Designing a minibinder against a DUF86 protein

The target, a DUF86 domain-containing protein from Acidithiobacillaceae: MTTLYQEQQALLGRQLAVLRRLRDGLRFSASRLRWPITATDLDDPEAAERLAALNDRFAKLQDQLAGALRHAHTMLGERYRTFFDVITWMAHEGIITSPEVWLELRTLRNQLTHDYDLDAQAAVRYLNALYDNMDVLIAIVEKFAGVCQKYGLLSGMDRSAASAETMPDTE

The starting binder, 69 residues long: SKELIEEAKKQAIQILREDNPDVPDEEMDKLKEAVEKAAEIVAGMGLSSLQGVVPAILILVFKIMLAMQ

Backbone model:
């Protein structure tokens, strides 16, 4: 028998697992490239494929993170009118140092959807900016997970440190 | 330029919709009004790139919306 709150905890646990997998995939994709990249990399089929994977993981991580942040904010009983209330809460909890951090990451994610065949110099700038901001985004994920743990938002199975548990993945 | 500001408003609204999938139309209309006000202010700042203009608009929208509380 599962309560509504236990269902909310289970969803948050699944969301954090997705965020960790995307974080790890983002790090992996970045490691497959030499930084900073140049316009030559945009013409190399192997580098272009790796850059496409990197960009996709950057976008998906941000999108999944936004959903998880909204869900956790609701679980805390916080008043929600717009995502600006979530941003204010994130700053208050130390997840981000300022609201600008989130807004700049969202801007970069949106810029990375442009057609690079027509403006290689812009593509190089945005992709190098992605790399330069990866650690900021990853830190948000990690600090958010810490806040979830701090407020007891996870089930007993999800609260344990990952290294302390050897439970099989139950897909 | 006027073309830059119009594109930046479009991008700002897109970001706001992505972050606010569940807000009622009335609240989204307030966000759009704040974007218009922020864009007028930013147009006076002489910025020359979307990388600078879009975050400037969004930061001002954030401040406008907080002041309305």
């Amino acid at each position: 028998m599962t309560t509504l709150y236990q269902e909310q905890q289970a969803l948050l646990g699944r969301q954090l697992a997705v965020l960790r997998r995307l974080r790890d995939g983002l790090r992996f994709s970045a490691s497959r490239l030499r930084w900073p990249i140049t316009a030559t990399d945009l013409d190399d089929p192997e580098a272009a494929e790796r850059l496409a994977a990197l960009n996709d993981r950057f976008a998906k991580l941000q999108d999944q993170l936004a959903g998880a942040l909204r869900h956790a904010h609701t679980m805390l009983g916080e008043r929600y009118r717009t995502f600006f209330d979530v941003i204010t809460w994130m700053a208050h909890e130390g997840i981000i140092t300022s609201p600008e951090v989130w807004l700049e990451l969202r801007t970069l994610r949106n810029q990375l959807t442009h057609d690079y065949d027509l403006d290689a110099q812009a593509a190089v700038r945005y992709l190098n900016a992605l790399y330069d901001n990866m650690d900021v985004l990853i830190a948000i994920v990690e600090k958010f997970a810490g806040v979830c743990q701090k407020y007891g938002l996870l089930s007993g199975m999800d609260r344990s440190a990952a290294s302390a548990e050897t439970m099989p993945d139950t897909e | 330029s006027k073309e830059l500001i119009e594109e930046a408003k479009k991008q700002a609204i897109q970001i706001l919709r992505e972050d606010n999938p569940d807000v009622p139309d009335e609240e989204m209309d307030k966000l759009k009004e704040a974007v218009e006000k922020a864009a007028e202010i930013v147009a006076g700042m002489g910025l020359s790139s979307l990388q600078g203009v879009v975050p400037a608009i969004l930061i001002l929208v954030f401040k406008i919306m907080l002041a309305m509380q």

The site on the target includes a stretch from R81 to T88, with exposed phenylalanines F83 and F84, and a helical surface from P99 to Q111, where hydrophobic W102 and L103 lie among polar and charged residues. Target R70, H114 and Y126 are also within reach. The binder has three helices and meets the site mainly through the first and third.

All complexes here are computer models, and every binding outcome is a prediction drawn from them, not a measurement. Each variant is built on the best design so far and compared with it; its substitutions are kept only if it is predicted to bind better.

What happens with Q11L + D19Y, both in the binder's first helix?

Result: the variant is predicted to bind far worse. Binder D19 forms a salt bridge with target R106 and a hydrogen bond to W102. Tyrosine still bonds to W102 but only rests against R106, while L11 picks up target H114. Trading a small acid for a bulky ring may be costly, though either substitution could contribute.

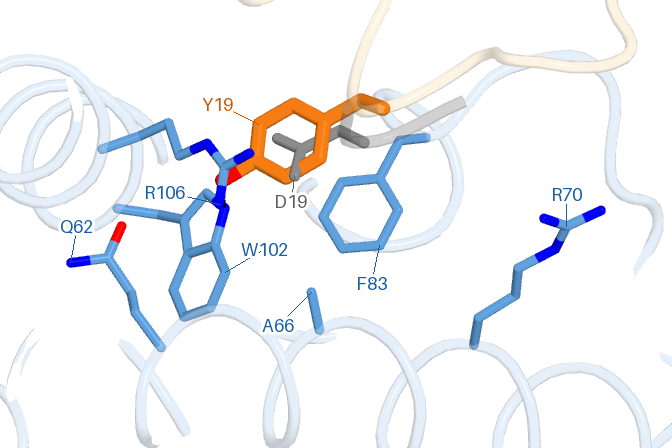
D19Y near target R70, F83, W102 and R106, with the old side chain gray, the new one orange and target residues blue. Dashes in these pictures mark polar contacts in a single prediction; the text goes by what most predictions agree on, which may be fewer bonds.

How does the binder fare with L31S + F62W, in its second and third helices?

Result: computed binding goes down. Tryptophan stays against target F84 and P99 and gains a hydrogen bond to T88, but leaves I87. Serine gives up most of leucine's contact with target T82 and F84, and the new bond evidently cannot offset the pair's costs.

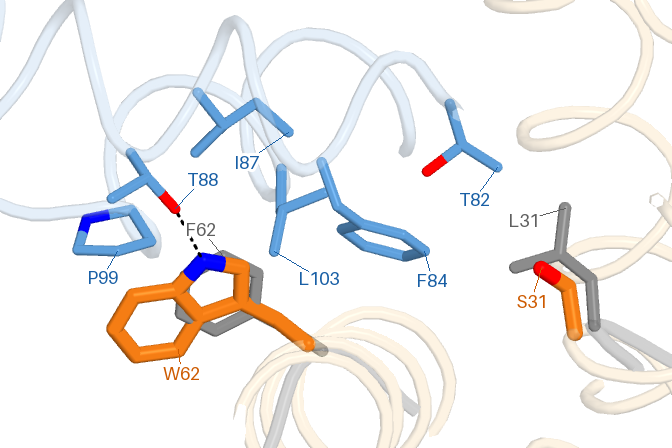
F62W and L31S beside target T82, F84, I87, T88 and P99.

What about L31A + Q69R, the latter at the binder's tail?

Result: predicted binding is about the same. A31 has no lasting contact with the target. R69 forms a salt bridge with target D85 but also sits near the positive R81, so gains and losses may cancel.

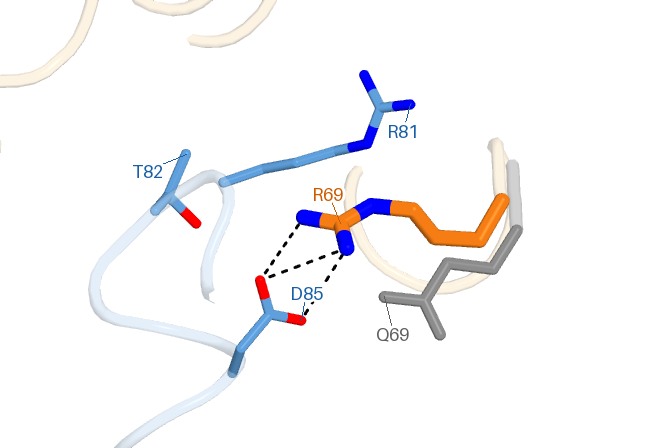
Q69R with target R81, T82 and D85.

What does D19P + Q51D do?

Result: computed binding drops sharply. Proline keeps only the backbone hydrogen bond to target R70, losing F83, W102 and R106, and it may also strain the helix. In the third helix, D51 gains a salt bridge with target R125 and a hydrogen bond to Y126, without rescuing the variant.

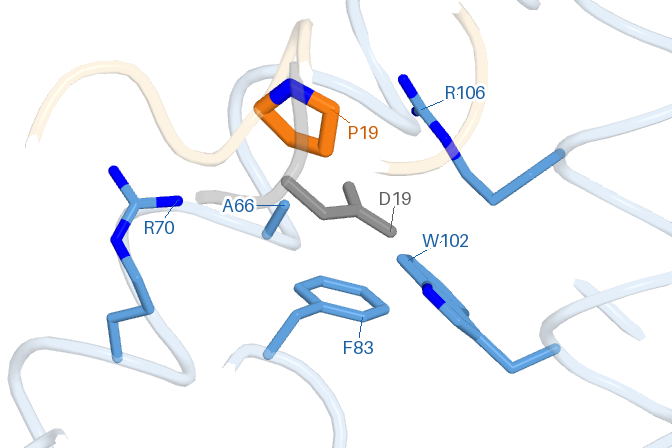
D19P among target R70, F83, W102 and R106.

Where does Q11N + F62Y leave the design?

Result: it is predicted to bind better, and becomes the best design so far. N11 settles against target N110, which glutamine only grazed. Y62 loses target I87 but keeps F84 and P99, and its hydroxyl can bond to T88. Tyrosine plausibly suits a hydrophobic patch with a polar rim, though the two substitutions share the credit.

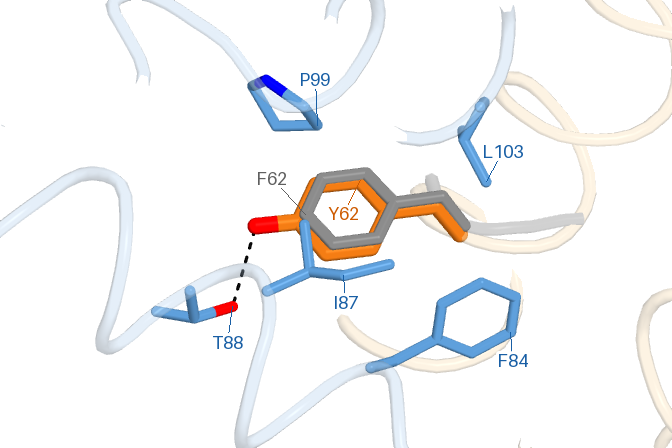
F62Y with target F84, I87, T88 and P99.

With those two in place, what comes of I15R + V54L?

Result: the model predicts far worse binding. Binder I15 lies against target R106, T107 and N110. Arginine there brings positive charge close to target R106 and R109, making repulsion the likely problem. L54 touches target T107 just as valine does.

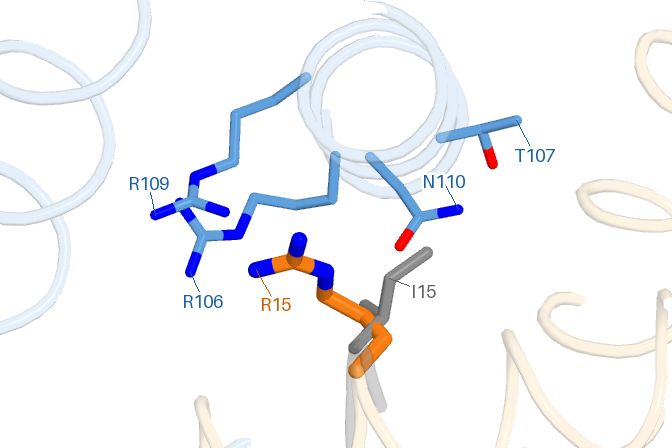
I15R facing target R106, T107, R109 and N110.

How does the third helix take V54I + L58Y?

Result: computed binding falls. I54 stays on target T107, and Y58 reaches F84 as well as L103. Elsewhere, binder I15, N20 and P55 each lose some contact, suggesting that the extra bulk shifts the fit.

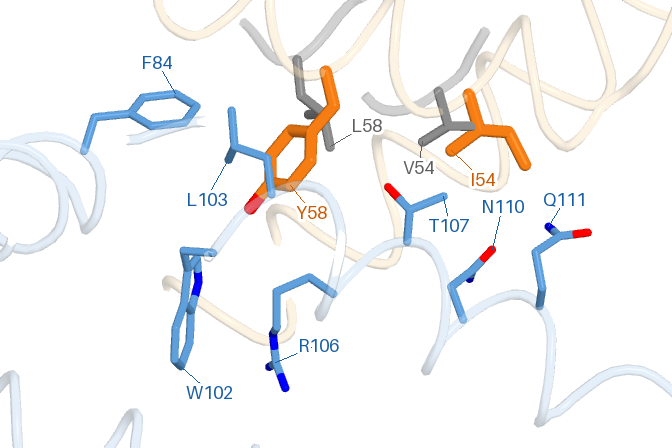
L58Y and V54I near target F84, L103 and T107.

And E27Y + L31I, in the second helix?

Result: there is little change in predicted binding. Y27 adds target R81 to its contact with T82, while I31 keeps F84 but leaves T82. This edge of the interface seems tolerant.

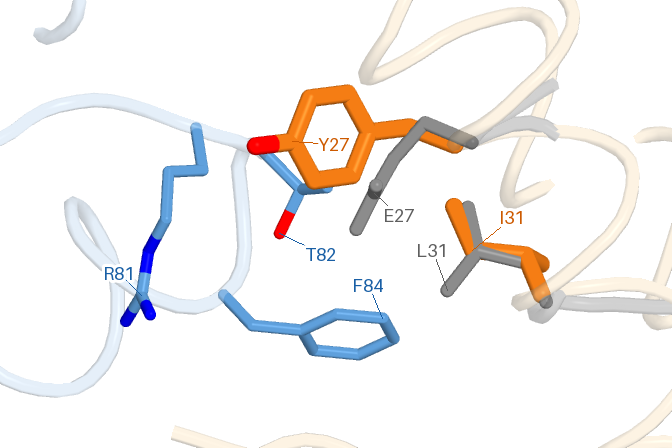
L31I and E27Y alongside target R81, T82 and F84.

What is the effect of L58E + L66M, both in the third helix?

Result: this variant is predicted to bind much worse. Glutamate puts a charge against hydrophobic target L103, probably shedding water without finding a partner. M66 gains contact with target F84 and T88, but that is not enough.

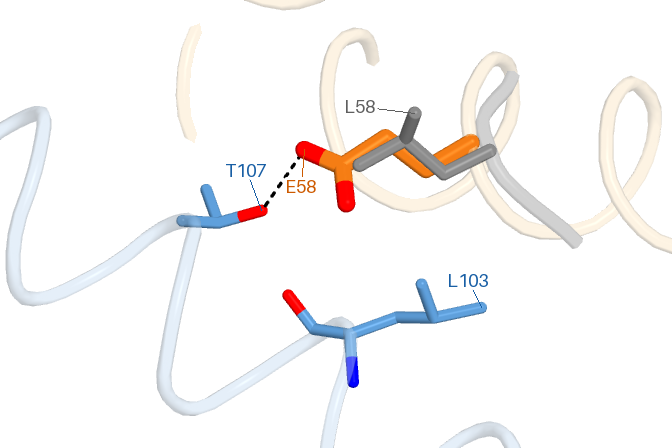
L58E next to target L103 and T107.

What follows from D19S + Q51W?

Result: computed binding holds roughly steady. Serine gives up the bonds to target R70, W102 and R106. Tryptophan trades a hydrogen bond to the backbone of target E104 for broad contact with T107, L108 and Y126. Either that compensates, or binder position 19 accepts a small side chain more readily than tyrosine or proline.

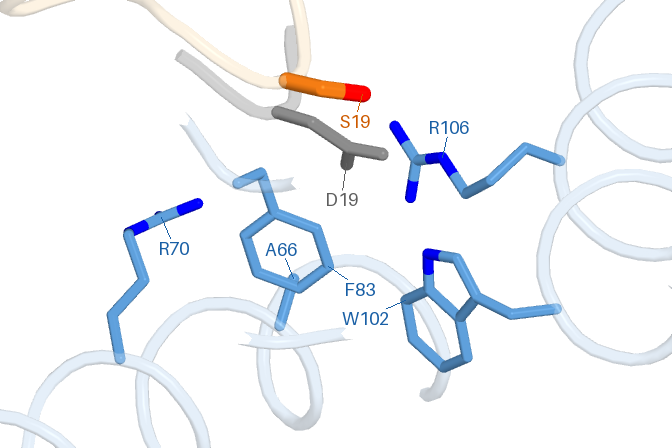
D19S with target R70, F83, W102 and R106.

How about L16F + L50S, in the first and third helices?

Result: the prediction stays about level. F16 loses leucine's steady contact with target F84, and S50 only brushes T107 and Q111. Binder I59 now reaches F84, which may make up some of the loss.

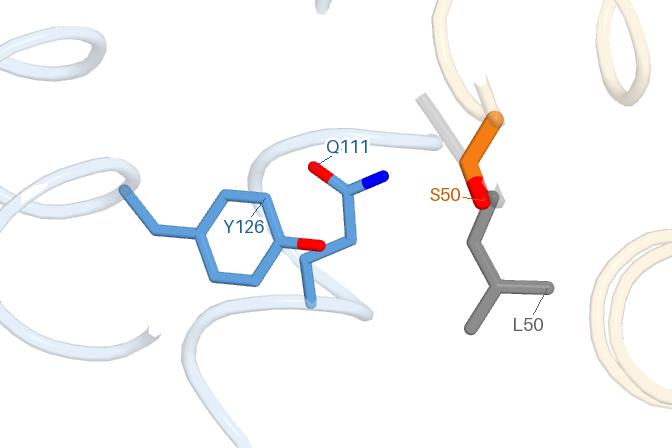
L50S near target Q111 and Y126.

What do we get from N20Q + L66T?

Result: computed binding goes down a long way. In the loop after the first helix, Q20 keeps asparagine's contacts with target T82 and F83, including the hydrogen bond to the F83 backbone. T66, like leucine, hardly meets target T88. The contacts do not explain so large a drop.

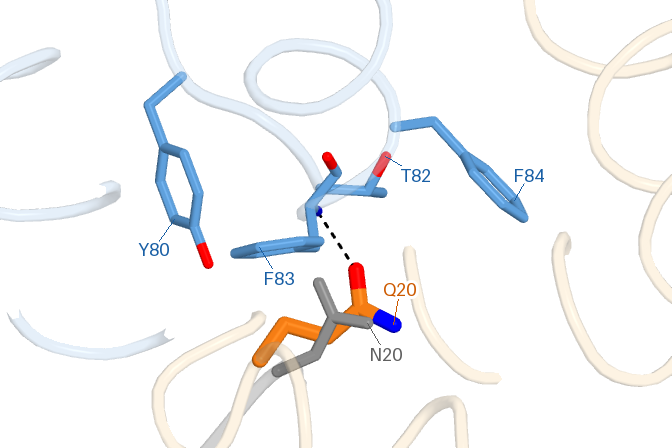
N20Q beside target Y80, T82, F83 and F84.

How does L50S + Q51F compare?

Result: predicted binding is essentially unchanged. S50 leaves target Q111, while F51 moves from E104 and L108 onto Q111 and Y126. Both variants containing L50S come out level, so binder L50 looks dispensable.

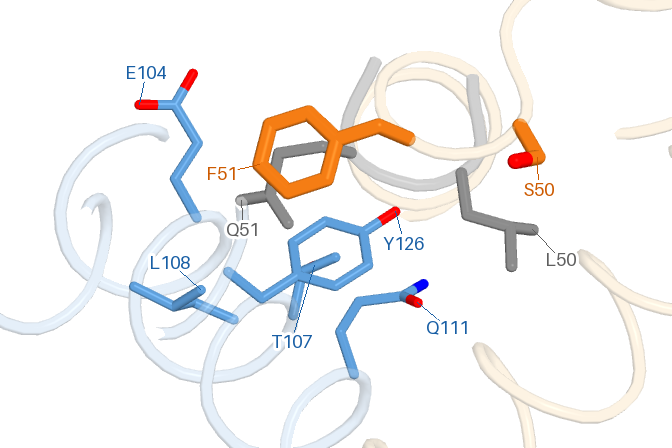
Q51F and L50S with target E104, L108, Q111 and Y126.

What happens with L58M + Y62F?

Result: the binder is predicted to bind worse. M58 remains on target L103. F62 gains target I87 and L103 but cannot hydrogen bond to T88. This fits a useful role for the tyrosine hydroxyl, although methionine may share the blame.

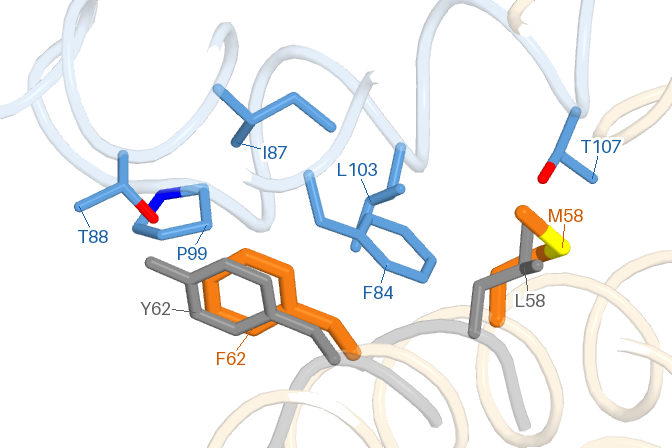
Y62F and L58M among target F84, I87, T88, P99 and L103.

What does V23D + L50I bring?

Result: computed binding declines. D23, in the binder's first loop, gains a hydrogen bond to target Y80, and I50 keeps the contact with Q111. Nothing in these contacts accounts for the decline.

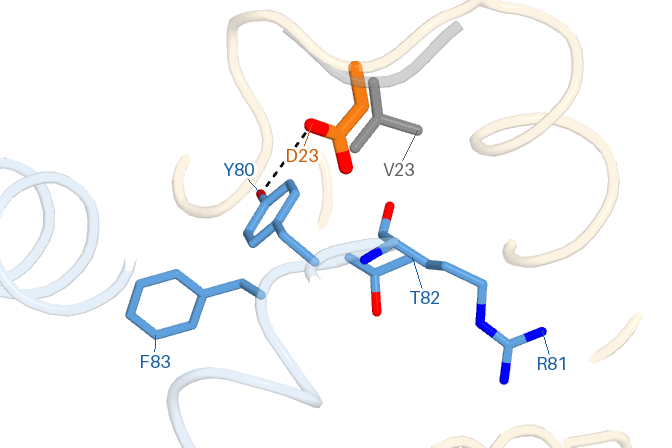
V23D near target Y80, R81, T82 and F83.

How does D19Y + I59L turn out?

Result: far worse binding is predicted. Y19 again lacks the salt bridge to target R106, and L59 keeps E100 and L103 but loses P99. Since serine is tolerated at binder position 19 alongside Q51W, and both tyrosine variants fall steeply, bulk may matter more than the missing charge.

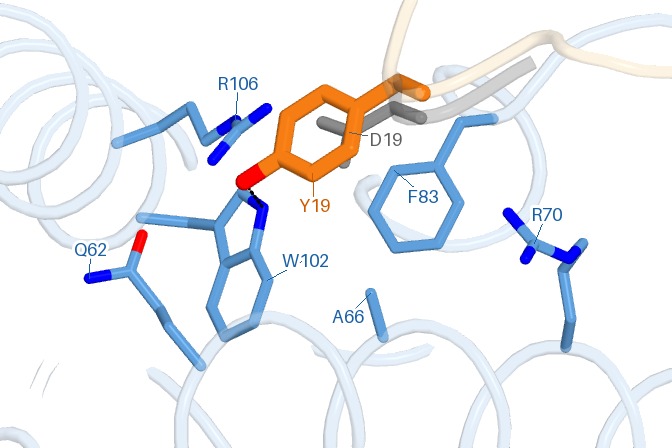
D19Y against target R70, F83, W102 and R106.

What comes of P55L + L66R, both in the third helix?

Result: computed binding goes up, making this the best design so far. L55 keeps target E104 and exchanges T107 for L103, a natural hydrophobic partner; replacing proline may also steady the helix. R66 rests on target T88, which leucine scarcely reached, and forms no salt bridge. Neither substitution is tested alone.

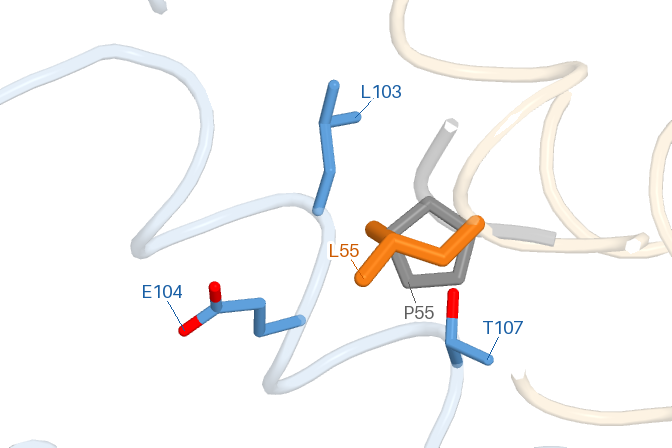
P55L with target L103, E104 and T107.

On that background, what does N20S + I59F do?

Result: the variant is predicted to bind worse. Serine keeps the hydrogen bond to the target F83 backbone but no longer nestles against T82 and F83. F59 adds target L103 to its contact with E100. Both variants that replace binder N20 decline, hinting that asparagine's length suits this spot.

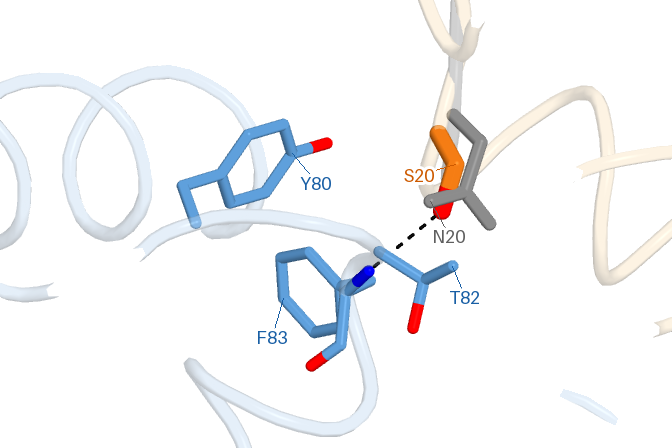
N20S beside target Y80, T82 and F83.

What about E18R + V61R, in the first and third helices?

Result: predicted binding is far worse, and the model cannot place the binder reliably. Before the change, binder E18 pairs with target R109 and V61 lies on F84. Charge reversal at one and a charge on a hydrophobic patch at the other are plausible causes, but the new contacts are unknown.

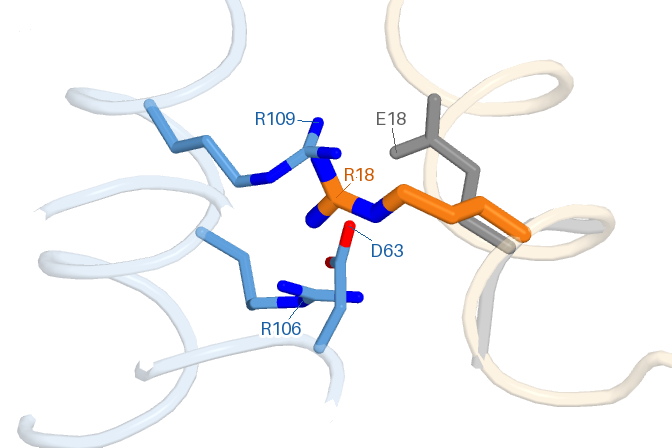
E18R, laid onto the earlier design's pose, near target D63, R106 and R109.

The best design overall carries Q11N + P55L + F62Y + L66R. It is predicted to bind far better than the start, with a confidently modeled interface.

Its sequence: SKELIEEAKKNAIQILREDNPDVPDEEMDKLKEAVEKAAEIVAGMGLSSLQGVVLAILILVYKIMRAMQ

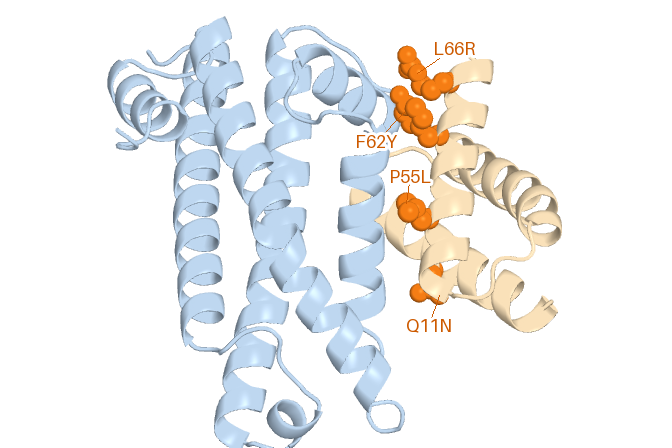
The whole final complex, with the target pale blue, the binder pale orange and side chains that differ from the start as orange spheres.

So what does this target want? With substitutions always tested in pairs, the lessons are inferences. The predictions favor a hydrophobic third helix covering target F84, P99, L103 and T107, using binder V54, L55, L58, V61 and Y62, with that tyrosine also bonding to T88 and R66 alongside. Facing target R109 and R106, they favor the acids E18 and D19, with uncharged I15 nearby. Compact amides suit binder position 11, by target N110 and H114, and position 20, at the F83 backbone. Binder positions 27, 50 and 51 appear more flexible.

The predictions disfavor arginine at binder positions 15 and 18, charge at 58 and 61, tyrosine or proline at 19, and replacing N20. They also caution against judging by contacts alone, since several variants gain a hydrogen bond or salt bridge and still lose computed binding.